# A nanobody on the strands and loops of beta-microseminoprotein

The surface covered here belongs to beta-microseminoprotein from an archosaur. It consists of a beta strand with exposed backbone, a neighbouring hydrophobic patch, an acidic loop and an arginine. The nanobody lays CDR3 along the strand, framework residues on the patch, CDR2 against the loop and CDR1 beside the arginine. All structures and binding changes come from computer prediction, not laboratory measurement.

Target sequence: MKTFLACLLVLSVSVTASNASCYVLPLNPVKRGDEIIGSYDMKGEPHEFNSQWKTEDCLECSCSKFGISCCTTYARPVNFDEEKCVSIFNNTACAYEVVEKADHSKTCEVHEWVG

Starting nanobody: EVQLVESGGGLVQPGRSLTLSCAASGFFLGDDPAGWYRQAPGKQRELVAAISRSSINYADSVKGRFTISRDNAKNSIYLQMNSLRPEDTALYYCARLYRSSSHDLRFVWGQGTQVTVSS

Computed backbone of the complex, before any changes:
Amino acid sequence: MKTFLACLLVLSVSVTASNASCYVLPLNPVKRGDEIIGSYDMKGEPHEFNSQWKTEDCLECSCSKFGISCCTTYARPVNFDEEKCVSIFNNTACAYEVVEKADHSKTCEVHEWVG
Amino acid sequence: EVQLVESGGGLVQPGRSLTLSCAASGFFLGDDPAGWYRQAPGKQRELVAAISRSSINYADSVKGRFTISRDNAKNSIYLQMNSLRPEDTALYYCARLYRSSSHDLRFVWGQGTQVTVSS
């Protein structure tokens, strides 16, 4: 069955900008003796330099000598049929899914993702 | 072009309230992480409140007094500031920060709105 290969010839050119959205905490030093080893977060929890962790909002945070940055790990759908379809965030997959309003088991085509 | 415009600052007496607004243009805020920052003279800029898809975080110095919120119909975020104290005096900024695919952080700041709390 050779027609399957012909269906894979998609020559569309898409220009996408891949930008995570973030917020930043300035360094709030965690000390061990005289040495600064990391930063406290907004909840007062210490994090060492070069550590990374995920929040329940699917943000990835990292700690460096400049402080803590927390950024999105997911893209957002921006070009789909909004009359028949709805975007729903799946917190387990850390991703948006675009599905039919009438039947969420059916996915919709998304023409552009940003993030 | 991407812009963030802060408003709502002013001179108020201690114990009073202000609402700051941050209107975005050139992009849709949606559920993306964003925050209110402040900088007092001679001090480092600090993150006061952050909002993300389903959580909100506050600096300890403002918990219980400040409330961040978002109105996507107006493409705006707000900071309700109650029980203001002289130490809340600062230039307040909203910001959207983003990281490009090359991992460089980029900042979009407005000019800020001044809040002065004094008797």

Residues are numbered sequentially along each chain, not by an antibody scheme. Each mutant is made from, and compared with, the best design so far, called the template.

## CDR1 and CDR3 around the strand

The first mutant changes Phe28 to Ile in CDR1 and Ser100 to Ala in CDR3. Phe28 only grazes target Arg76, as Ser100 does target Ser18 and Asn19. Predicted binding is tighter, and both edits enter the template. The Ile28 backbone now hydrogen-bonds to Arg76, and binder Asp31 to target Tyr96, while Ala100 stays peripheral. The new contacts suggest a better-seated CDR1, but neither edit can be credited alone.

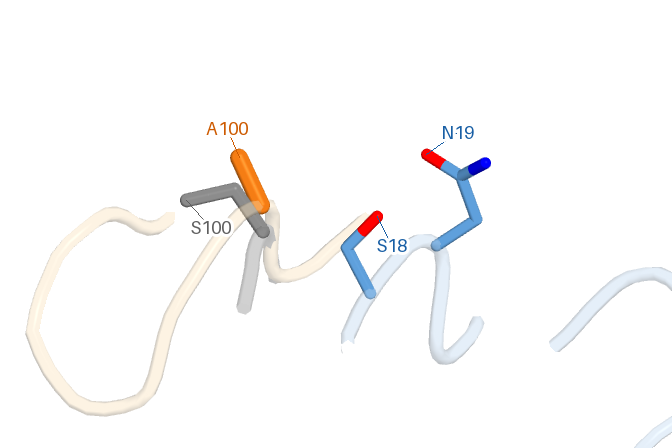
Ser100 to Ala beside target Ser18 and Asn19, with the old side chain gray, the new one orange and target residues blue. The close-ups each come from a single predicted structure, whose polar contacts are dashed; some don't hold up in repeat predictions, and the text doesn't count them.

Arg99 to Lys alters a CDR3 residue that pairs its backbone with target Ala20 and rests on target Cys71. The mutant is expected to keep the template's affinity, and Arg stays. Lysine preserves both contacts, probably because it is similarly long and flexible, although binder Phe107 leaves target Val24.

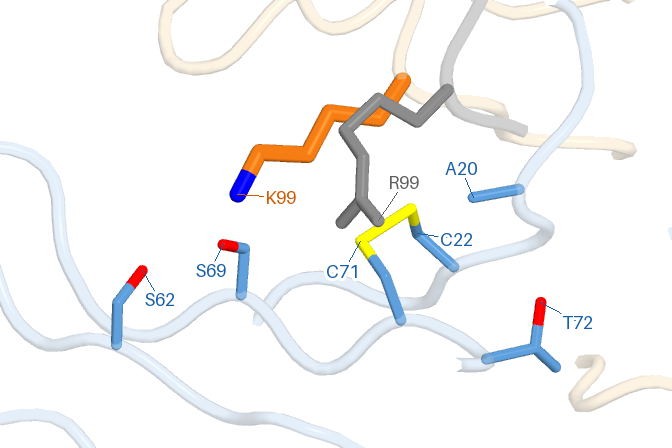
Arg99 to Lys near target Ala20, Cys22 and Cys71.

Further along CDR3, Leu105 to Phe enlarges a side chain lying against target Cys22. Modelled binding worsens sharply, and Leu stays. No reliable pose emerges, so crowding by the rigid ring is only a possible explanation.

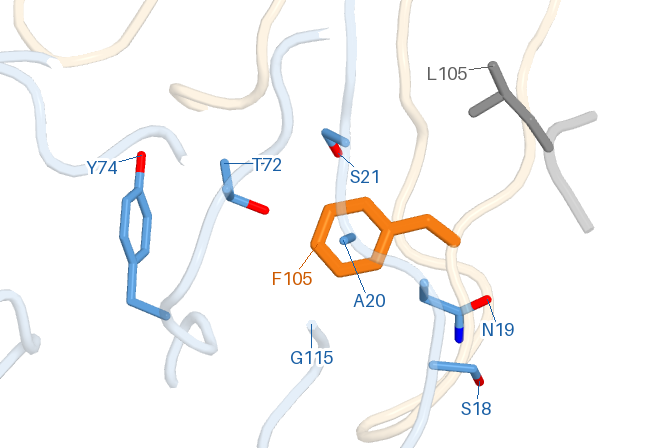
Leu105 to Phe, laid onto the template's pose, with target Asn19, Ala20 and Ser21.

## CDR2, CDR3 and the acidic loop

Asn57 to Ser shortens a CDR2 residue that leans on target Met42. Versus the template, it is predicted to bind equally well, and it is not adopted. Serine still meets Met42, suggesting that the amide is dispensable.

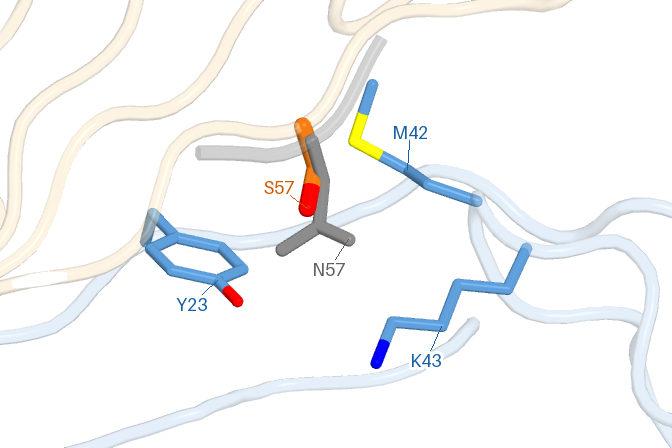
Asn57 to Ser beside target Tyr23, Met42 and Lys43.

The next mutant combines Ser54 to Lys in CDR2 with Tyr98 to His in CDR3. Ser54 hydrogen-bonds to target Asp57 through both backbone and hydroxyl, while Tyr98 lies against target Asn19. Computed binding is far looser, and the template stands. Without a dependable pose or separate edits, this mutant cannot show which change is responsible.

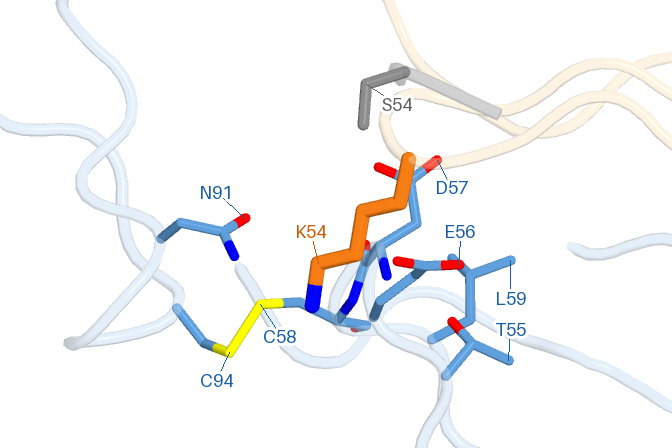
Ser54 to Lys, laid onto the template's pose, near target Glu56, Asp57 and Asn91.

Arg99 to Phe puts a ring at the CDR3 position that meets target Ala20 and Cys71. The mutant is predicted to lose affinity and is set aside. Phe99 touches target Cys22 instead, giving up both earlier contacts. The backbone pairing, which lysine preserves, seems worth more than this new packing.

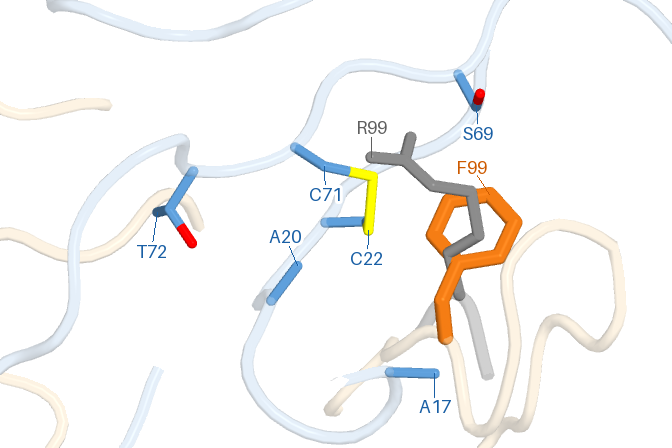
Arg99 to Phe among target Ala20, Cys22 and Cys71.

Ser54 to Arg with Tyr98 to Asp again replaces the binder's partners for target Asp57 and Asn19. Predicted binding holds, and the template is unchanged. The pose differs, however: Arg54 forms a salt bridge with target Glu56, and Asp98 has no stable partner. A similar outcome need not mean the same interface.

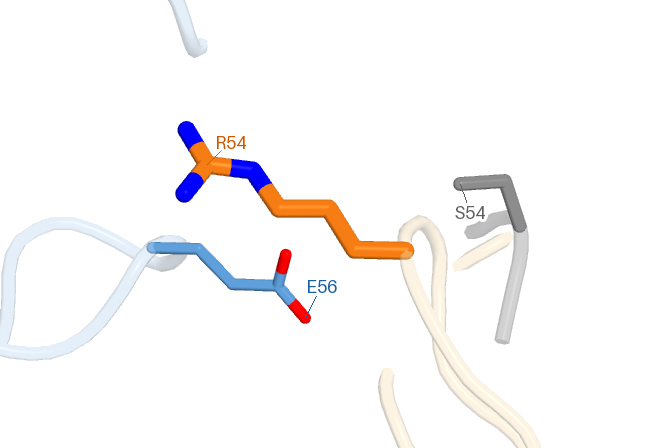
Ser54 to Arg beside target Glu56, with the old binder laid onto the new pose.

## The face and edge of the strand

Pro33 to Ser changes a CDR1 residue nestled among target Ser21, Cys22, Tyr23, Leu59 and Thr72. Against the template, the mutant is computed to bind far worse, and Pro stays. The complex cannot be placed with confidence. Proline plausibly both fills this hollow and stiffens the loop, tasks for which a small polar residue is poorly suited.

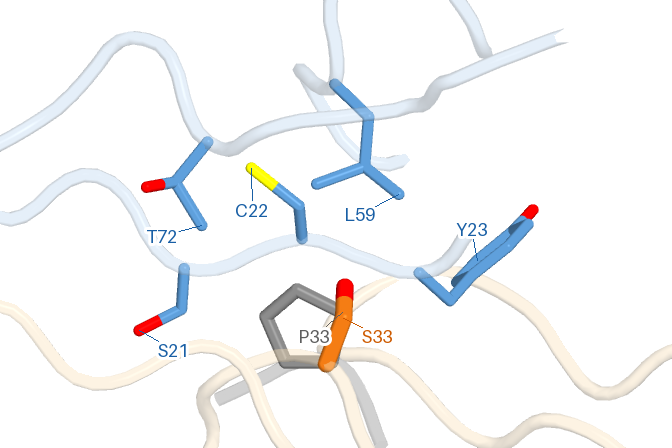
Pro33 to Ser, laid onto the template's pose, among target Ser21, Cys22, Tyr23, Leu59 and Thr72.

Leu97 to Val trims a CDR3 residue that pairs backbones with target Cys22 and touches Cys22, Tyr23 and Val24. The modelled binder is tighter and becomes the template. Valine keeps the backbone bond but rests on Cys22 alone. Its beta branching favors an extended backbone, which may steady the pairing.

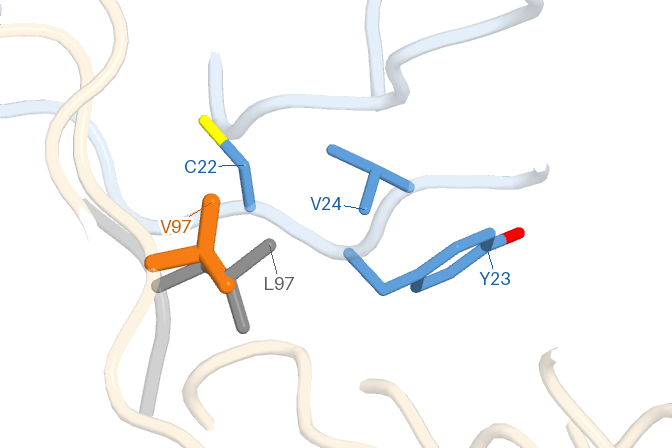
Leu97 to Val against target Cys22, Tyr23 and Val24.

Arg99 to Lys returns on this template, where arginine pairs with the backbones of target Asn19 and Ala20, hydrogen-bonds to Ser69 and touches Cys71. Affinity is expected to stay level, and Arg remains. Lysine keeps only the Ala20 and Cys71 contacts, so the others appear to add little.

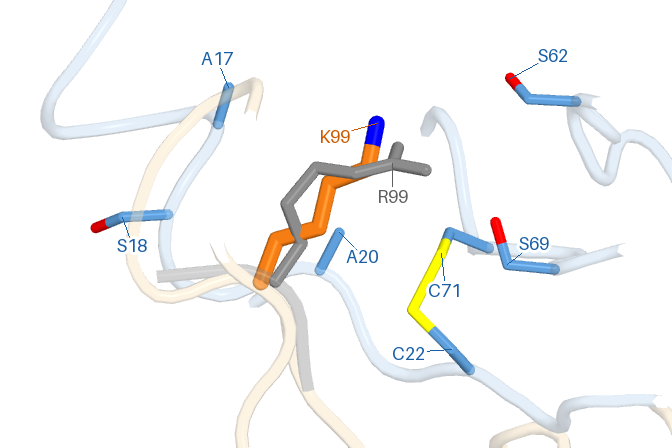
Arg99 to Lys near target Ala20, Ser69 and Cys71.

## Around target Asp57 and Cys22

Ser54 to Arg, now alone, removes the binder hydroxyl that bonds to target Asp57. Computed binding holds, and Ser stays. The backbone bond survives, but binder Arg53 loses its salt bridge to Asp57. Extra positive charge apparently brings no net benefit here.

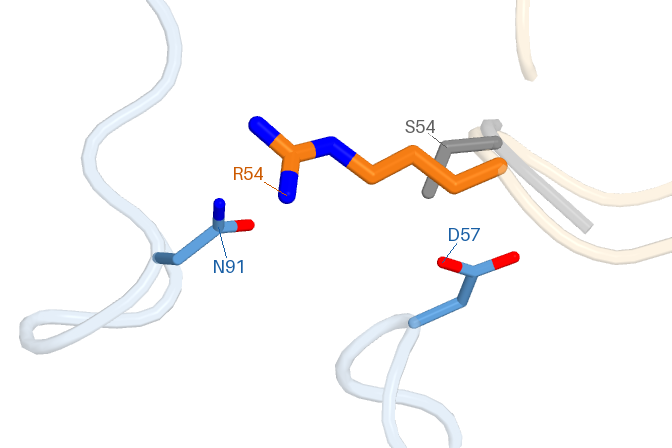
Ser54 to Arg beside target Asp57 and Asn91.

Ser54 to Lys replaces the same hydroxyl with a long, amine-tipped chain. Relative to the template, it is predicted to bind equally well, and it is not kept. The backbone bond to target Asp57 persists, while binder Arg99 loses its pairing with target Asn19. The earlier double mutant's loss may therefore reflect His98, the combination or the older template.

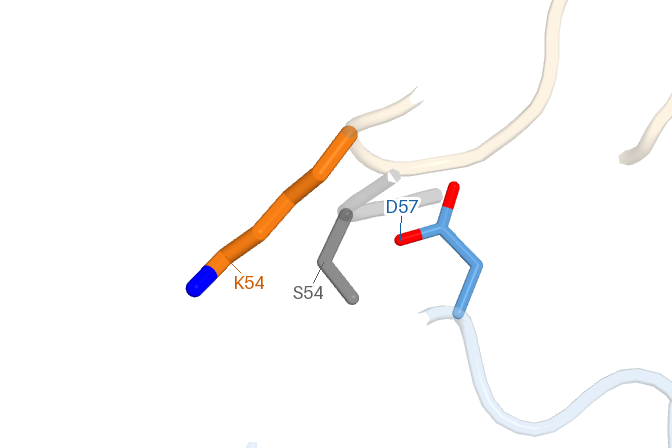
Ser54 to Lys beside target Asp57.

Leu105 to Gln introduces a polar group where leucine now lightly brushes target Cys22, Val24, Ser69 and Cys71. Predicted binding is looser, and Leu remains. Glutamine gains a hydrogen bond to Ser69, but binder Ile28 loses its packing against target Arg76, and binder Arg99 its bond to target Asn19. Together with the Phe mutant, this suggests a preference for a moderate aliphatic side chain.

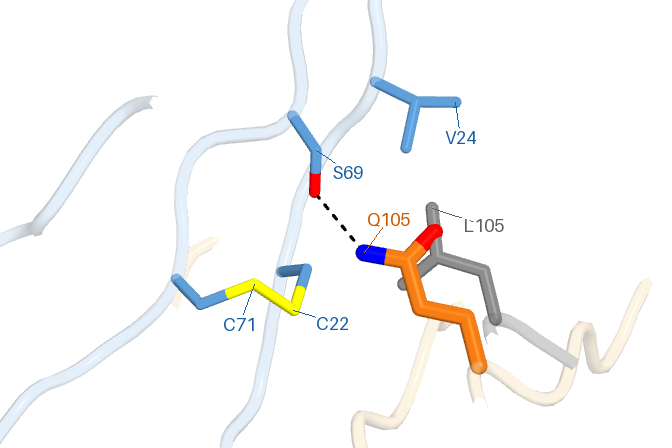
Leu105 to Gln among target Cys22, Val24, Ser69 and Cys71.

Ser54 to Phe exchanges the hydroxyl facing target Asp57 for an aromatic ring. The mutant is expected to lose affinity and is dropped. Phe54 keeps the backbone bond and settles on target Asn91. Binder Arg53 loses both its Asp57 salt bridge and its Asn91 hydrogen bond, turning to target Tyr96. The ring probably disturbs this neighbour more than flexible Arg or Lys does.

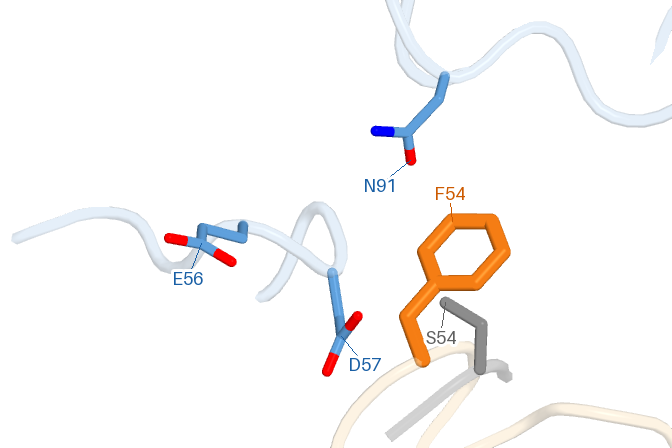
Ser54 to Phe near target Glu56, Asp57 and Asn91.

## Target Arg76 and the hydrophobic patch

Asp32 to Gly removes a CDR1 side chain that hydrogen-bonds to target Ser21 and forms a salt bridge with target Arg76. Modelled binding improves, and the edit joins the template. Gly32 hardly reaches Arg76, but binder Asp31 takes over the salt bridge and the Leu29 backbone bonds to that arginine. Binder Ile28 moves from Arg76 to target Val78. Glycine's backbone freedom may permit this rearrangement.

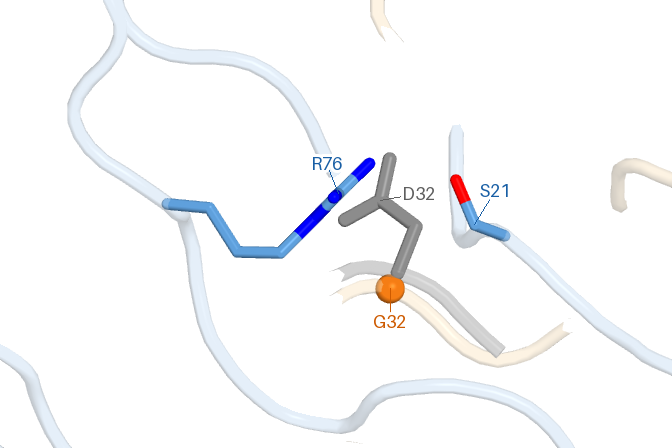
Asp32 to Gly beside target Ser21 and Arg76.

Asn57 to Ser is repeated, with the binder's asparagine still resting on target Met42. Versus the new template, predicted binding is about equal, and Asn stays. Serine again keeps the contact, and binder Gln44 slips off target Pro26 at no evident cost.

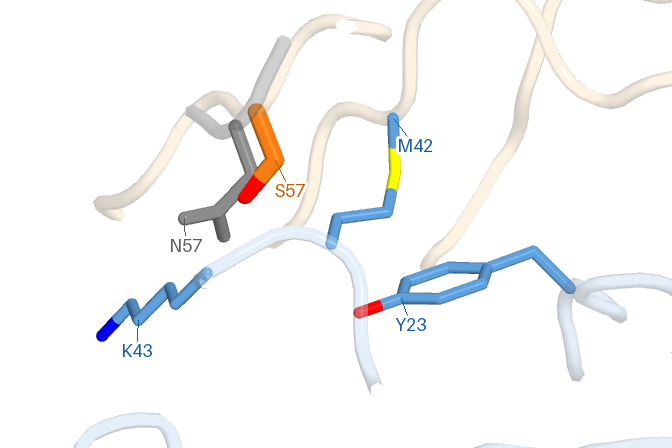
Asn57 to Ser with target Tyr23, Met42 and Lys43.

Val97 to Met lengthens the CDR3 residue paired with target Cys22. The computed binder is looser, and Val stays. Methionine keeps the pairing and reaches target Tyr23 and Val24, as leucine does. However, binder Asp31 loses its salt bridge to target Arg76, and framework Tyr37 and Gln44 lose their packing against target Val24 and Pro26. A longer side chain may gain local contact at the expense of overall fit.

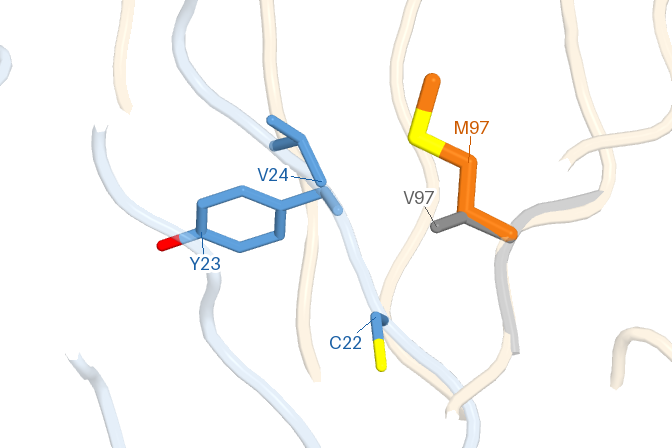
Val97 to Met against target Cys22, Tyr23 and Val24.

## The whole interface

The best design carries Phe28 to Ile, Asp32 to Gly, Leu97 to Val and Ser100 to Ala. It is predicted to bind far better than the start, through a confidently modelled interface.

Final nanobody: EVQLVESGGGLVQPGRSLTLSCAASGFILGDGPAGWYRQAPGKQRELVAAISRSSINYADSVKGRFTISRDNAKNSIYLQMNSLRPEDTALYYCARVYRASSHDLRFVWGQGTQVTVSS

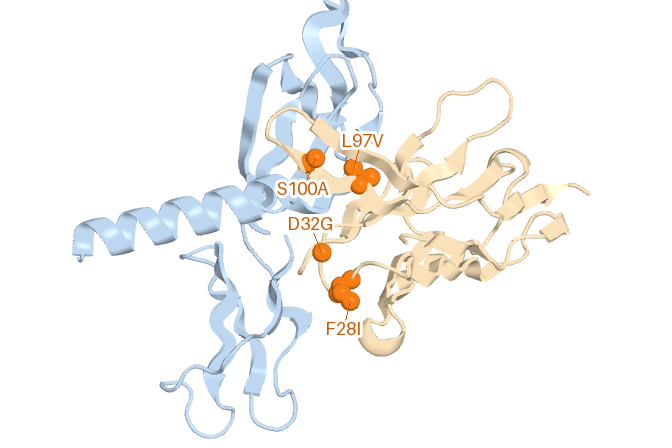
The final complex, with the target pale blue, the binder pale orange and side chains that differ from the start as orange spheres.

The predictions favor a binder whose CDR3 pairs backbones with target Ala20 and Cys22, using a compact Val97, a long Arg or Lys at 99 and an aliphatic Leu105 alongside. In CDR1 they favor Pro33 on the strand's face and Gly32, with Leu29 and Asp31 engaging target Arg76. Binder Tyr37, Leu47, Ala50 and Phe107, never varied here, cover the hydrophobic patch around target Tyr23 and Val24.

At target Asp57, the favored arrangement is a cluster of hydrogen bonds from binder residues 52 to 55, with Arg53 also reaching target Asn91. Binder position 54 accepts Ser, Lys or Arg, and position 57 Asn or Ser. The changes to avoid are Phe at 54, 99 or 105, Gln at 105, Ser at 33, longer side chains at 97, and Lys54 combined with His98.